A single phenylalanine is the only aromatic residue in this binding site, set among strand residues and loops that carry glycine, asparagine and glutamate. The site belongs to a ubiquitin-like domain-containing protein from Alphaproteobacteria, and the binder is a three-helix miniprotein of 64 residues. Every structure and outcome described here is computed, with no affinity measurement behind it.

Target sequence: MSEHGNKTADELEREAKFLKKEIEGVDEVIRSEEKIKHDLEEREQELEEEARRERERDHDHGHDHRVRITVVVNGQPTVVEAKEDETLAEVRKKALHDTQNVAQPPENWEIKNEAGNLLDPEKRVGEYHFGKETTLFLSLKAGVAG

Starting binder: SSEEAREAFARFLRQRREILKEMPSPELRQLLRNYEALFEEQPDISPRAMLRAYQSDSAILLAQ

The two are predicted to dock like this:
Amino acid sequence: MSEHGNKTADELEREAKFLKKEIEGVDEVIRSEEKIKHDLEEREQELEEEARRERERDHDHGHDHRVRITVVVNGQPTVVEAKEDETLAEVRKKALHDTQNVAQPPENWEIKNEAGNLLDPEKRVGEYHFGKETTLFLSLKAGVAG
Amino acid sequence: SSEEAREAFARFLRQRREILKEMPSPELRQLLRNYEALFEEQPDISPRAMLRAYQSDSAILLAQ
């Protein structure tokens, strides 16, 4: 306790200033990335339309039920092999277990795609038409940290 | 471009490493190491997606 209780007001103020600059730097990256985000969202829509046309050409191979999904938790990737009729909640549970993130219940974690869109844990893997190299991200819901 | 976004994220991670040298937070350092490894080992993951995930994870740790 004593070492941490010995910080001066000047030291605390310097630490707060470092954190403030950190936030400003992150805001700059976000602003520059927002321009790129728009282009990526358009590209995502183009790819989804292209994929729909390819499925129509192939006459639907929906009987294949296994996909490999990379799930990132606290920057740690794990590969979850899932059937198309499994829910995203089941994928989340496997990924949290694989990465030892079990202190919080699975329902406190949000599931997002690479574009940052929130996915519905009750939906099945097959409903999202994931590609061969799909990455999902888990993050704790805001206000649940504790 | 994709190369520009990767370079921007690499600079972001390097800047974060410099900042964290002066702040003793083992959790934030480990988080940074995780994303440095992710960036190196998973080149197909979008740098924007990694930045977004890092920010969310970092915000949770800072709130503690």
């Amino acid at each position: 306790m004593s070492e941490h209780g010995n910080k001066t007001a000047d030291e605390l103020e310097r630490e707060a200033k470092f954190l403030k600059k950190e936030i400003e730097g992150v805001d700059e990256v976000i602003r520059s990335e927002e321009k790129i985000k728009h282009d990526l969202e358009e590209r995502e829509q183009e790819l989804e339309e292209e994929a729909r046309r390819e499925r129509e050409r192939d006459h639907d191979h929906g009987h294949d039920h296994r996909v490999r999904i990379t799930v990132v938790v606290n920057g740690q990737p794990t590969v979850v092999e899932a059937k198309e009729d499994e829910t995203l909640a089941e994928v989340r549970k496997k990924a949290l277990h694989d990465t030892q993130n079990v202190a919080q219940p699975p329902e406190n974690w949000e599931i997002k795609n690479e574009a940052g869109n929130l996915l519905d844990p009750e939906k099945r893997v097959g409903e999202y038409h994931f590609g061969k190299e799909t990455t999902l991200f888990l993050s704790l819901k805001a206000g649940v940290a504790g | 471009s994709s190369e520009e976004a990767r370079e921007a994220f690499a600079r972001f991670l390097r800047q974060r490493r410099e900042i964290l040298k002066e702040m003793p937070s083992p959790e934030l350092r480990q988080l940074l190491r995780n994303y440095e490894a992710l960036f190196e080992e998973q080149p197909d993951i979008s740098p924007r997606a990694m930045l977004r995930a890092y920010q969310s994870d970092s915000a949770i740790l800072l709130a503690q």

In the starting model, binder helix 2 lies along target V72 to P77, while helix 3 and the loop before it meet target E114, F137 and their neighbours. Helices 1 and 3 also reach the target's N-terminal segment. Each design is compared with the incumbent, the best binder so far.

## Design 1: helices 2 and 3

Together, L31D, R48I, A49D and L51F bring a large predicted loss. In the incumbent, binder L31 rests against target N74, R48 forms a salt bridge with target E33, A49 sits against target E114 and F137, and L51 meets target V29. The variant cannot be placed reliably, so its contacts are unknown. An aspartate at 49 would put negative charge beside a glutamate and an aromatic ring, a plausible liability, though no change is tested alone.

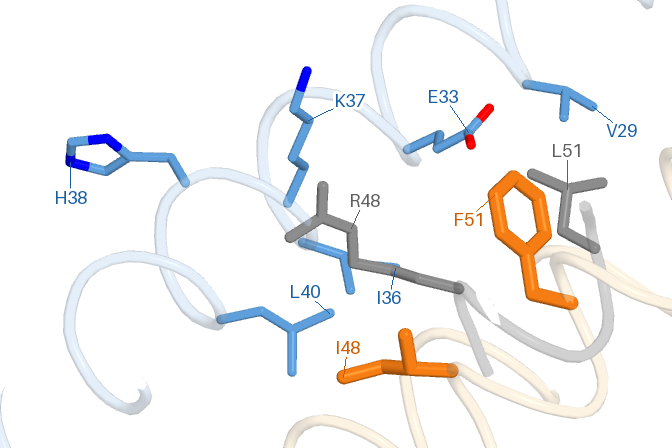
Binder changes R48I and L51F near target V29, E33 and K37, with old side chains gray, new ones orange and target residues blue. Here and below, any dashes link polar atoms that lie close in one sampled model; a bond that most other predictions lack is treated as absent in the text.

## Design 2: Y35 and helix 3

The design carrying Y35W, A49G, S56D and I60V scores far below the incumbent. Binder Y35 originally covers target N74 and G75 and hydrogen-bonds to the G75 backbone, S56 grazes target S139 and L140, and I60 lies against target L140 and A145. No dependable complex emerges. Tryptophan may fit the loop poorly, while glycine and valine remove nonpolar surface from helix 3.

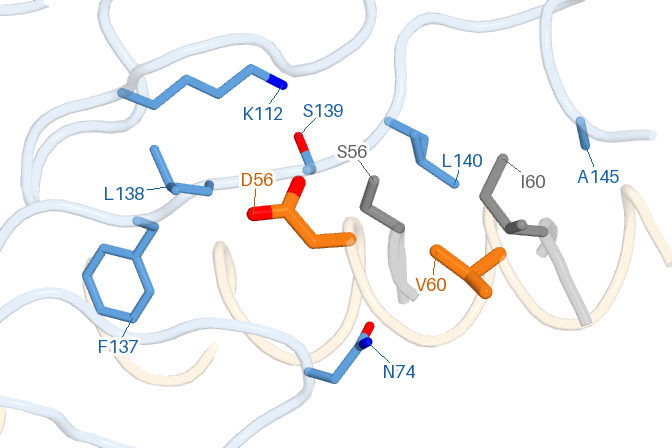
I60V and S56D near target S139, L140 and A145, with the variant overlaid on the earlier pose.

## Design 3: positions 21, 42 and 48

K21R, Q42H and R48G are predicted to boost binding, and all three pass into the new incumbent. Binder H42 settles against target P77, which glutamine only brushed, and ring-to-ring contact with a proline may account for the gain. G48 gives up the salt bridge to target E33, so that pairing appears dispensable. Position 21 makes no lasting contact with either side chain.

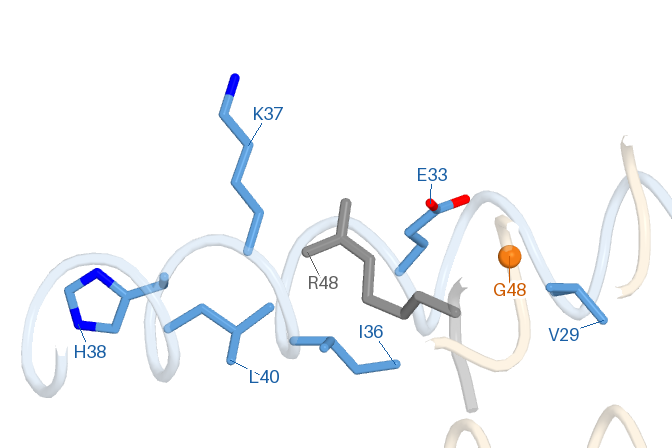
R48G beside target E33, I36 and K37.

## Design 4: positions 56 and 60

With S56H and I60K, the binder ranks lower. Binder H56 presses against target S139 and hydrogen-bonds to the L140 backbone. K60 keeps the contact with target L140 and adds hydrogen bonds to the backbone of K141 and V144. These additions do not explain the decline, although the cost of drawing polar groups out of water may offset them.

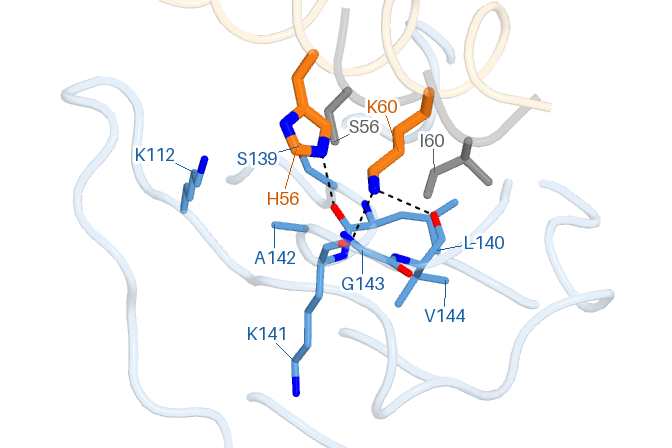
I60K and S56H beside target S139, L140, K141 and V144.

## Design 5: positions 1, 22 and 38

A large predicted loss follows S1G, E22D and L38K. In the incumbent, binder S1 only skims target K35 and binder E22 has no persistent partner, whereas L38 nestles against target V72 and P77. The variant has no trustworthy placement. Lysine at 38 is the likeliest cause, since it would bring charge onto a nonpolar patch.

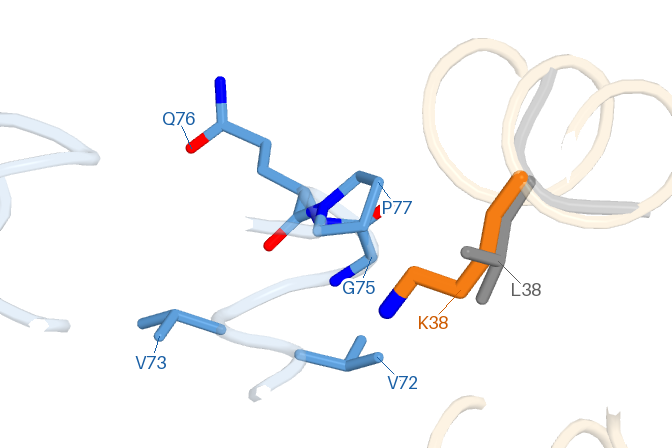
L38K near target V72 and P77, with the variant superimposed on the earlier pose.

## Design 6: positions 8 and 34

The pair A8I and N34K is predicted to diminish binding sharply. Binder A8 had touched target V29, and N34 had lain against target G75 while hydrogen-bonding to the N74 backbone. How the variant binds is left unresolved. Lysine may be too long to reproduce asparagine's close backbone contact, but the bulkier isoleucine could also interfere.

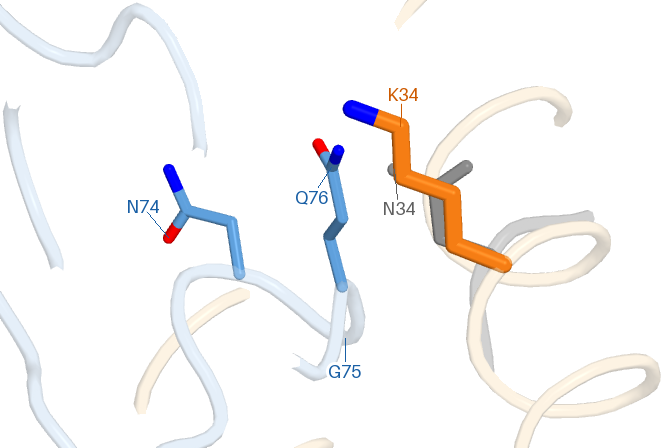
N34K beside target N74, G75 and Q76.

## Design 7: R16 and the loop before helix 3

Combining R16Q, H42Q, D44G and S46P gives a design that scores below the incumbent. Binder Q16 trades the salt bridge with target E22 for contact with target F18, and Q42 largely withdraws from target P77. G44 removes a negative charge near target E133, and P46 fits against target E114. Binder L20 and Y54 also reach target F18, and M23 reaches target R14. The lost salt bridge and looser proline contact may outweigh these additions.

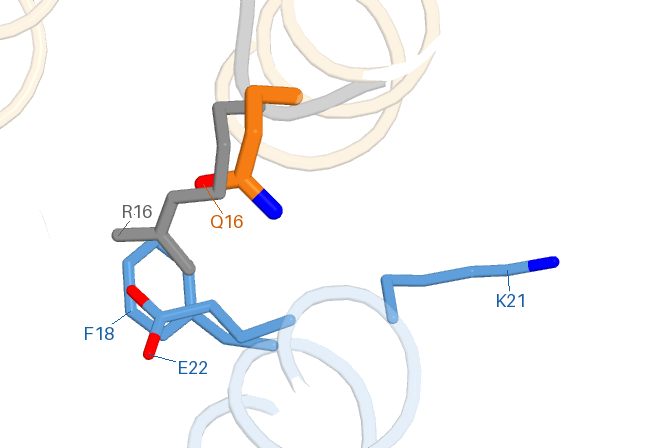
R16Q near target F18, K21 and E22.

## Design 8: positions 5, 16 and 44

A5G, R16Q and D44G also yield a predicted loss. Binder position 5 exchanges side-chain contact with target I36 for a backbone hydrogen bond to target S32. Q16 again leaves target E22 for F18, and G44 sheds the charge near target E133. Binder L20 and S58 pick up target F18, and S58 hydrogen-bonds to target E22. Because H42 is retained here, its removal cannot explain both this result and design 7. The shared R16Q and D44G remain candidates, and glycine may also loosen helix 1.

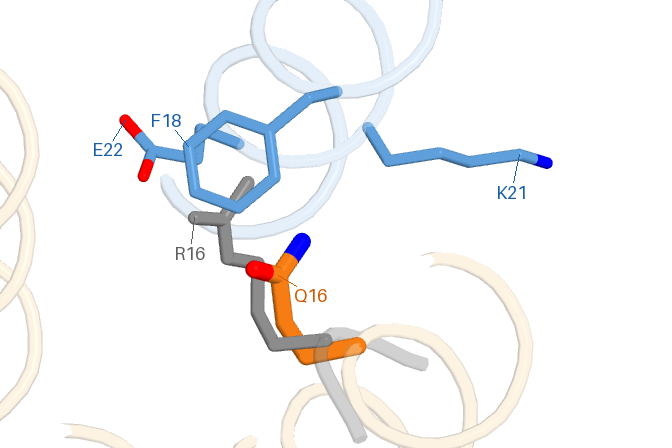
R16Q shown with target F18, K21 and E22.

## Design 9: positions 23 and 47

The binder with M23E and P47A ranks higher and becomes the incumbent. Binder M23 and P47 had made only glancing contact with target F18 and I36, respectively, and neither replacement holds a contact with the target. The binder sits differently in the new model. Direct contacts do not explain the gain, which may stem from that repositioning or from the binder's own fold.

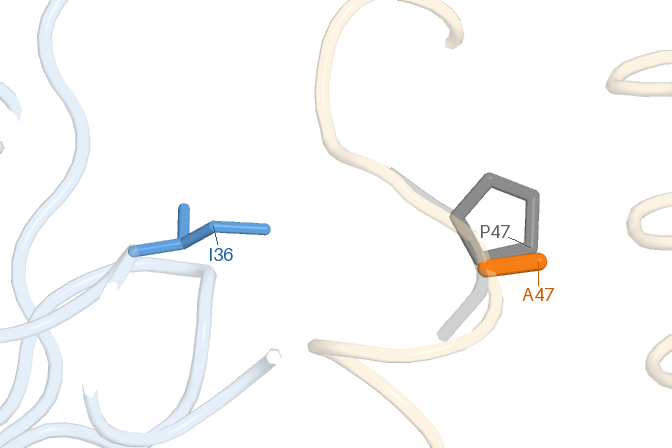
P47A near target I36.

## Design 10: positions 31 and 64

L31I with Q64N is predicted to diminish binding. Binder I31 still meets target N74, and N64 still meets target A145. The binder moves on the target, and its Y35 gains a hydrogen bond to the target G75 backbone. These contacts offer no clear reason for the loss, though isoleucine's branching or asparagine's shorter reach could worsen the fit.

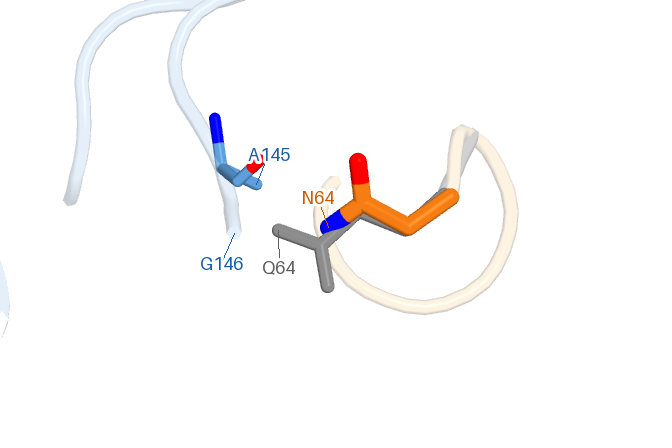
Q64N beside target A145 and G146, with the old binder overlaid on the new pose.

## Design 11: positions 49 and 57

Introducing A49R and D57S produces a large predicted loss. Binder A49 had been tucked against target E114 and F137, while D57 lightly touched target N74, G75, L138 and S139. The variant finds no convincing arrangement. Although arginine might pair with E114, it probably lacks room. Aspartate, glycine and arginine at 49 all appear in steep losses, which suggests a space sized for a methyl group, although each came with other changes.

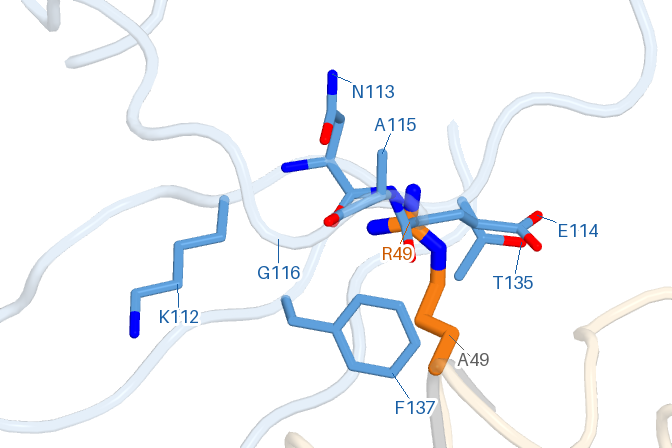
A49R near target E114 and F137, with the variant placed on the earlier pose.

## Design 12: positions 46 and 56

The combination of S46P and S56V scores below the incumbent. Binder P46 replaces a backbone hydrogen bond to target E114 with contact against target R43 and E114, while V56 only grazes target K112 and S139. The binder is repositioned, and its F12 meets target V29. Proline has no backbone NH to donate, and valine is poorly suited to a helix, so either could contribute.

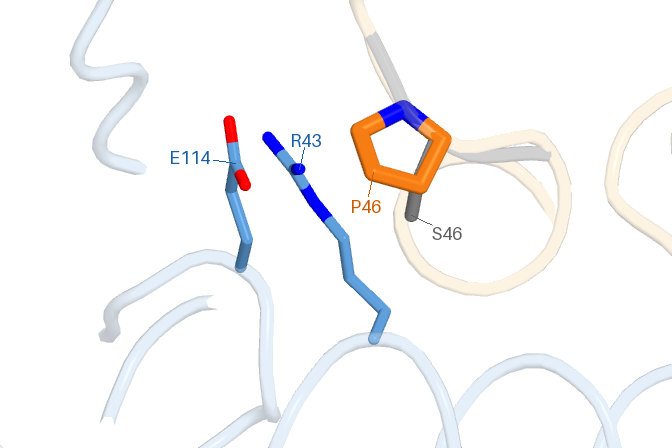
S46P near target R43 and E114, with the old binder superimposed on the new pose.

## Design 13: positions 9, 44, 46 and 56

F9Y, D44G, S46P and S56A deliver a predicted gain, and the incumbent takes on all four. Binder G44 removes the like charge near target E133, and P46 leans on target E114 in place of the backbone hydrogen bond. A56, like serine, scarcely reaches target S139, and position 9 stays clear of the target. Charge relief and alanine's preference for helices may both help. However, D44G and S46P each appeared in losing designs, so their value seems to depend on the accompanying changes.

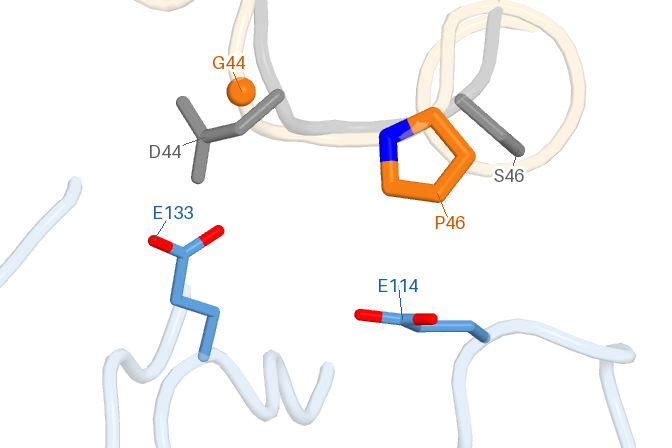
S46P and D44G beside target E114 and E133.

## Design 14: positions 35, 45 and 52

With Y35R, I45S and R52F, the design ranks far lower. In the incumbent, binder Y35 covers target N74 and G75, I45 rests on target T135, and R52 hydrogen-bonds to the target E114 backbone. No credible binding geometry is found for the variant. The changes remove an aromatic face, a nonpolar contact and a hydrogen-bond donor at once, and any of these could matter.

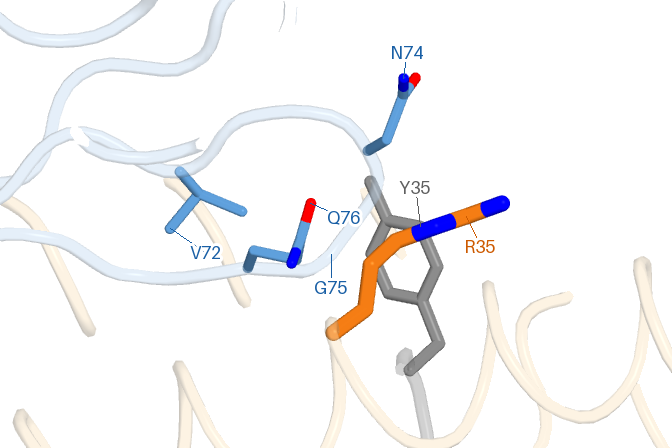
Y35R near target N74 and G75, with the variant overlaid on the earlier pose.

## Design 15: positions 38, 45 and 60

L38R, I45T and I60L are predicted to diminish binding greatly. Binder L38 had contacted target V72 and P77, I45 target T135, and I60 target L140. The variant's position is too uncertain to assign contacts. As in design 5, a positive charge at 38 accompanies a steep loss, and as in design 14, so does a smaller polar residue at 45. Both patterns suggest a preference for nonpolar side chains.

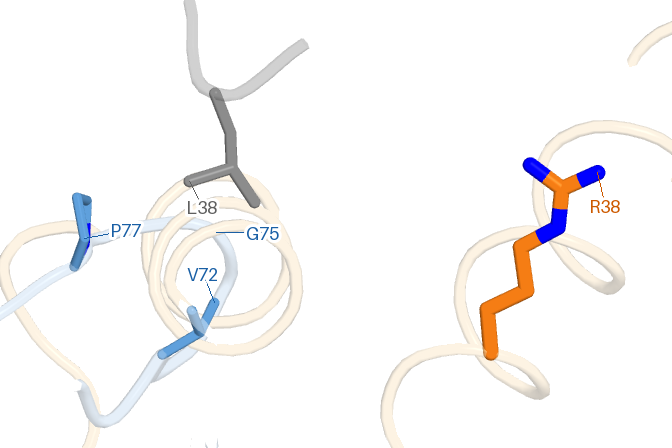
L38R near target V72 and P77, with the variant set on the earlier pose.

## Design 16: positions 50 and 52

The design with M50F and R52K scores far below the incumbent. Binder F50 loses methionine's faint contact with target F137, and K52 hydrogen-bonds to the backbone of target A115, where arginine reached that of E114. Lysine preserves the charge, so arginine's shape and hydrogen-bonding geometry may matter. The larger ring at 50 could equally disturb the binder's helices.

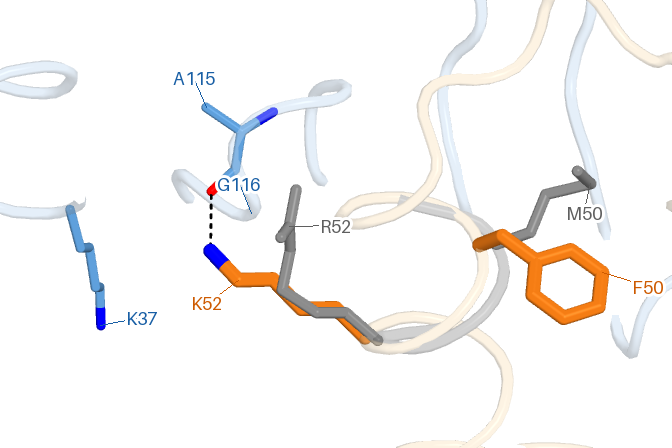
R52K and M50F near target K37, A115 and G116, with the old binder overlaid on the new pose.

## What the predictions favor

The best binder is design 13, which ranks far above the start and has a confidently modelled interface. It carries F9Y, K21R, M23E, Q42H, D44G, S46P, P47A, R48G and S56A.

Final binder: SSEEAREAYARFLRQRREILREEPSPELRQLLRNYEALFEEHPGIPAGAMLRAYQADSAILLAQ

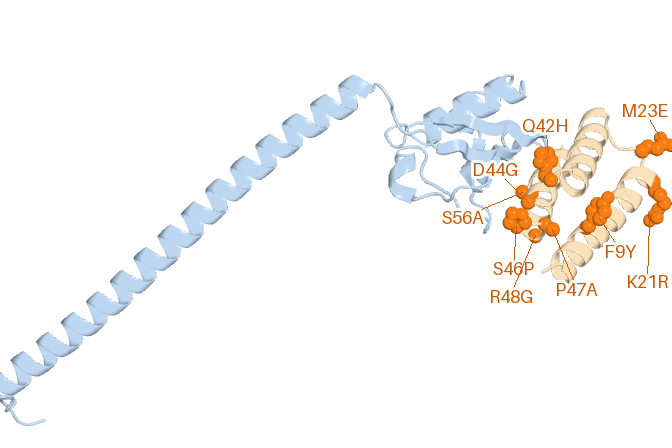
The whole final complex, with the target pale blue, the binder pale orange and side chains that differ from the start as orange spheres.

Most of the following preferences are inferred from grouped changes. Along the target's V72 to P77 stretch, the predictions favor leucine at binder 31, a backbone-bonding asparagine at 34, tyrosine at 35, nonpolar leucine at 38 and a histidine ring at 42.

Around target E114, T135 and F137, they favor isoleucine at binder 45, small alanines at 49 and 53, and an arginine at 52 that reaches the E114 backbone. Glycine at 44 and proline at 46 suit the final combination. Farther along helix 3, binder D57 hydrogen-bonds to target S139, I60 contacts target L140, and Q64 bonds to the target A145 backbone, while position 56 fares best when small.

The predictions argue against charge at binder 38, anything larger or smaller than alanine at 49, small polar residues at 45, and replacing N34, Y35 or R52. Extra contacts alone are a poor guide, since several designs gain hydrogen bonds or touch more of the target's N-terminal segment yet rank lower.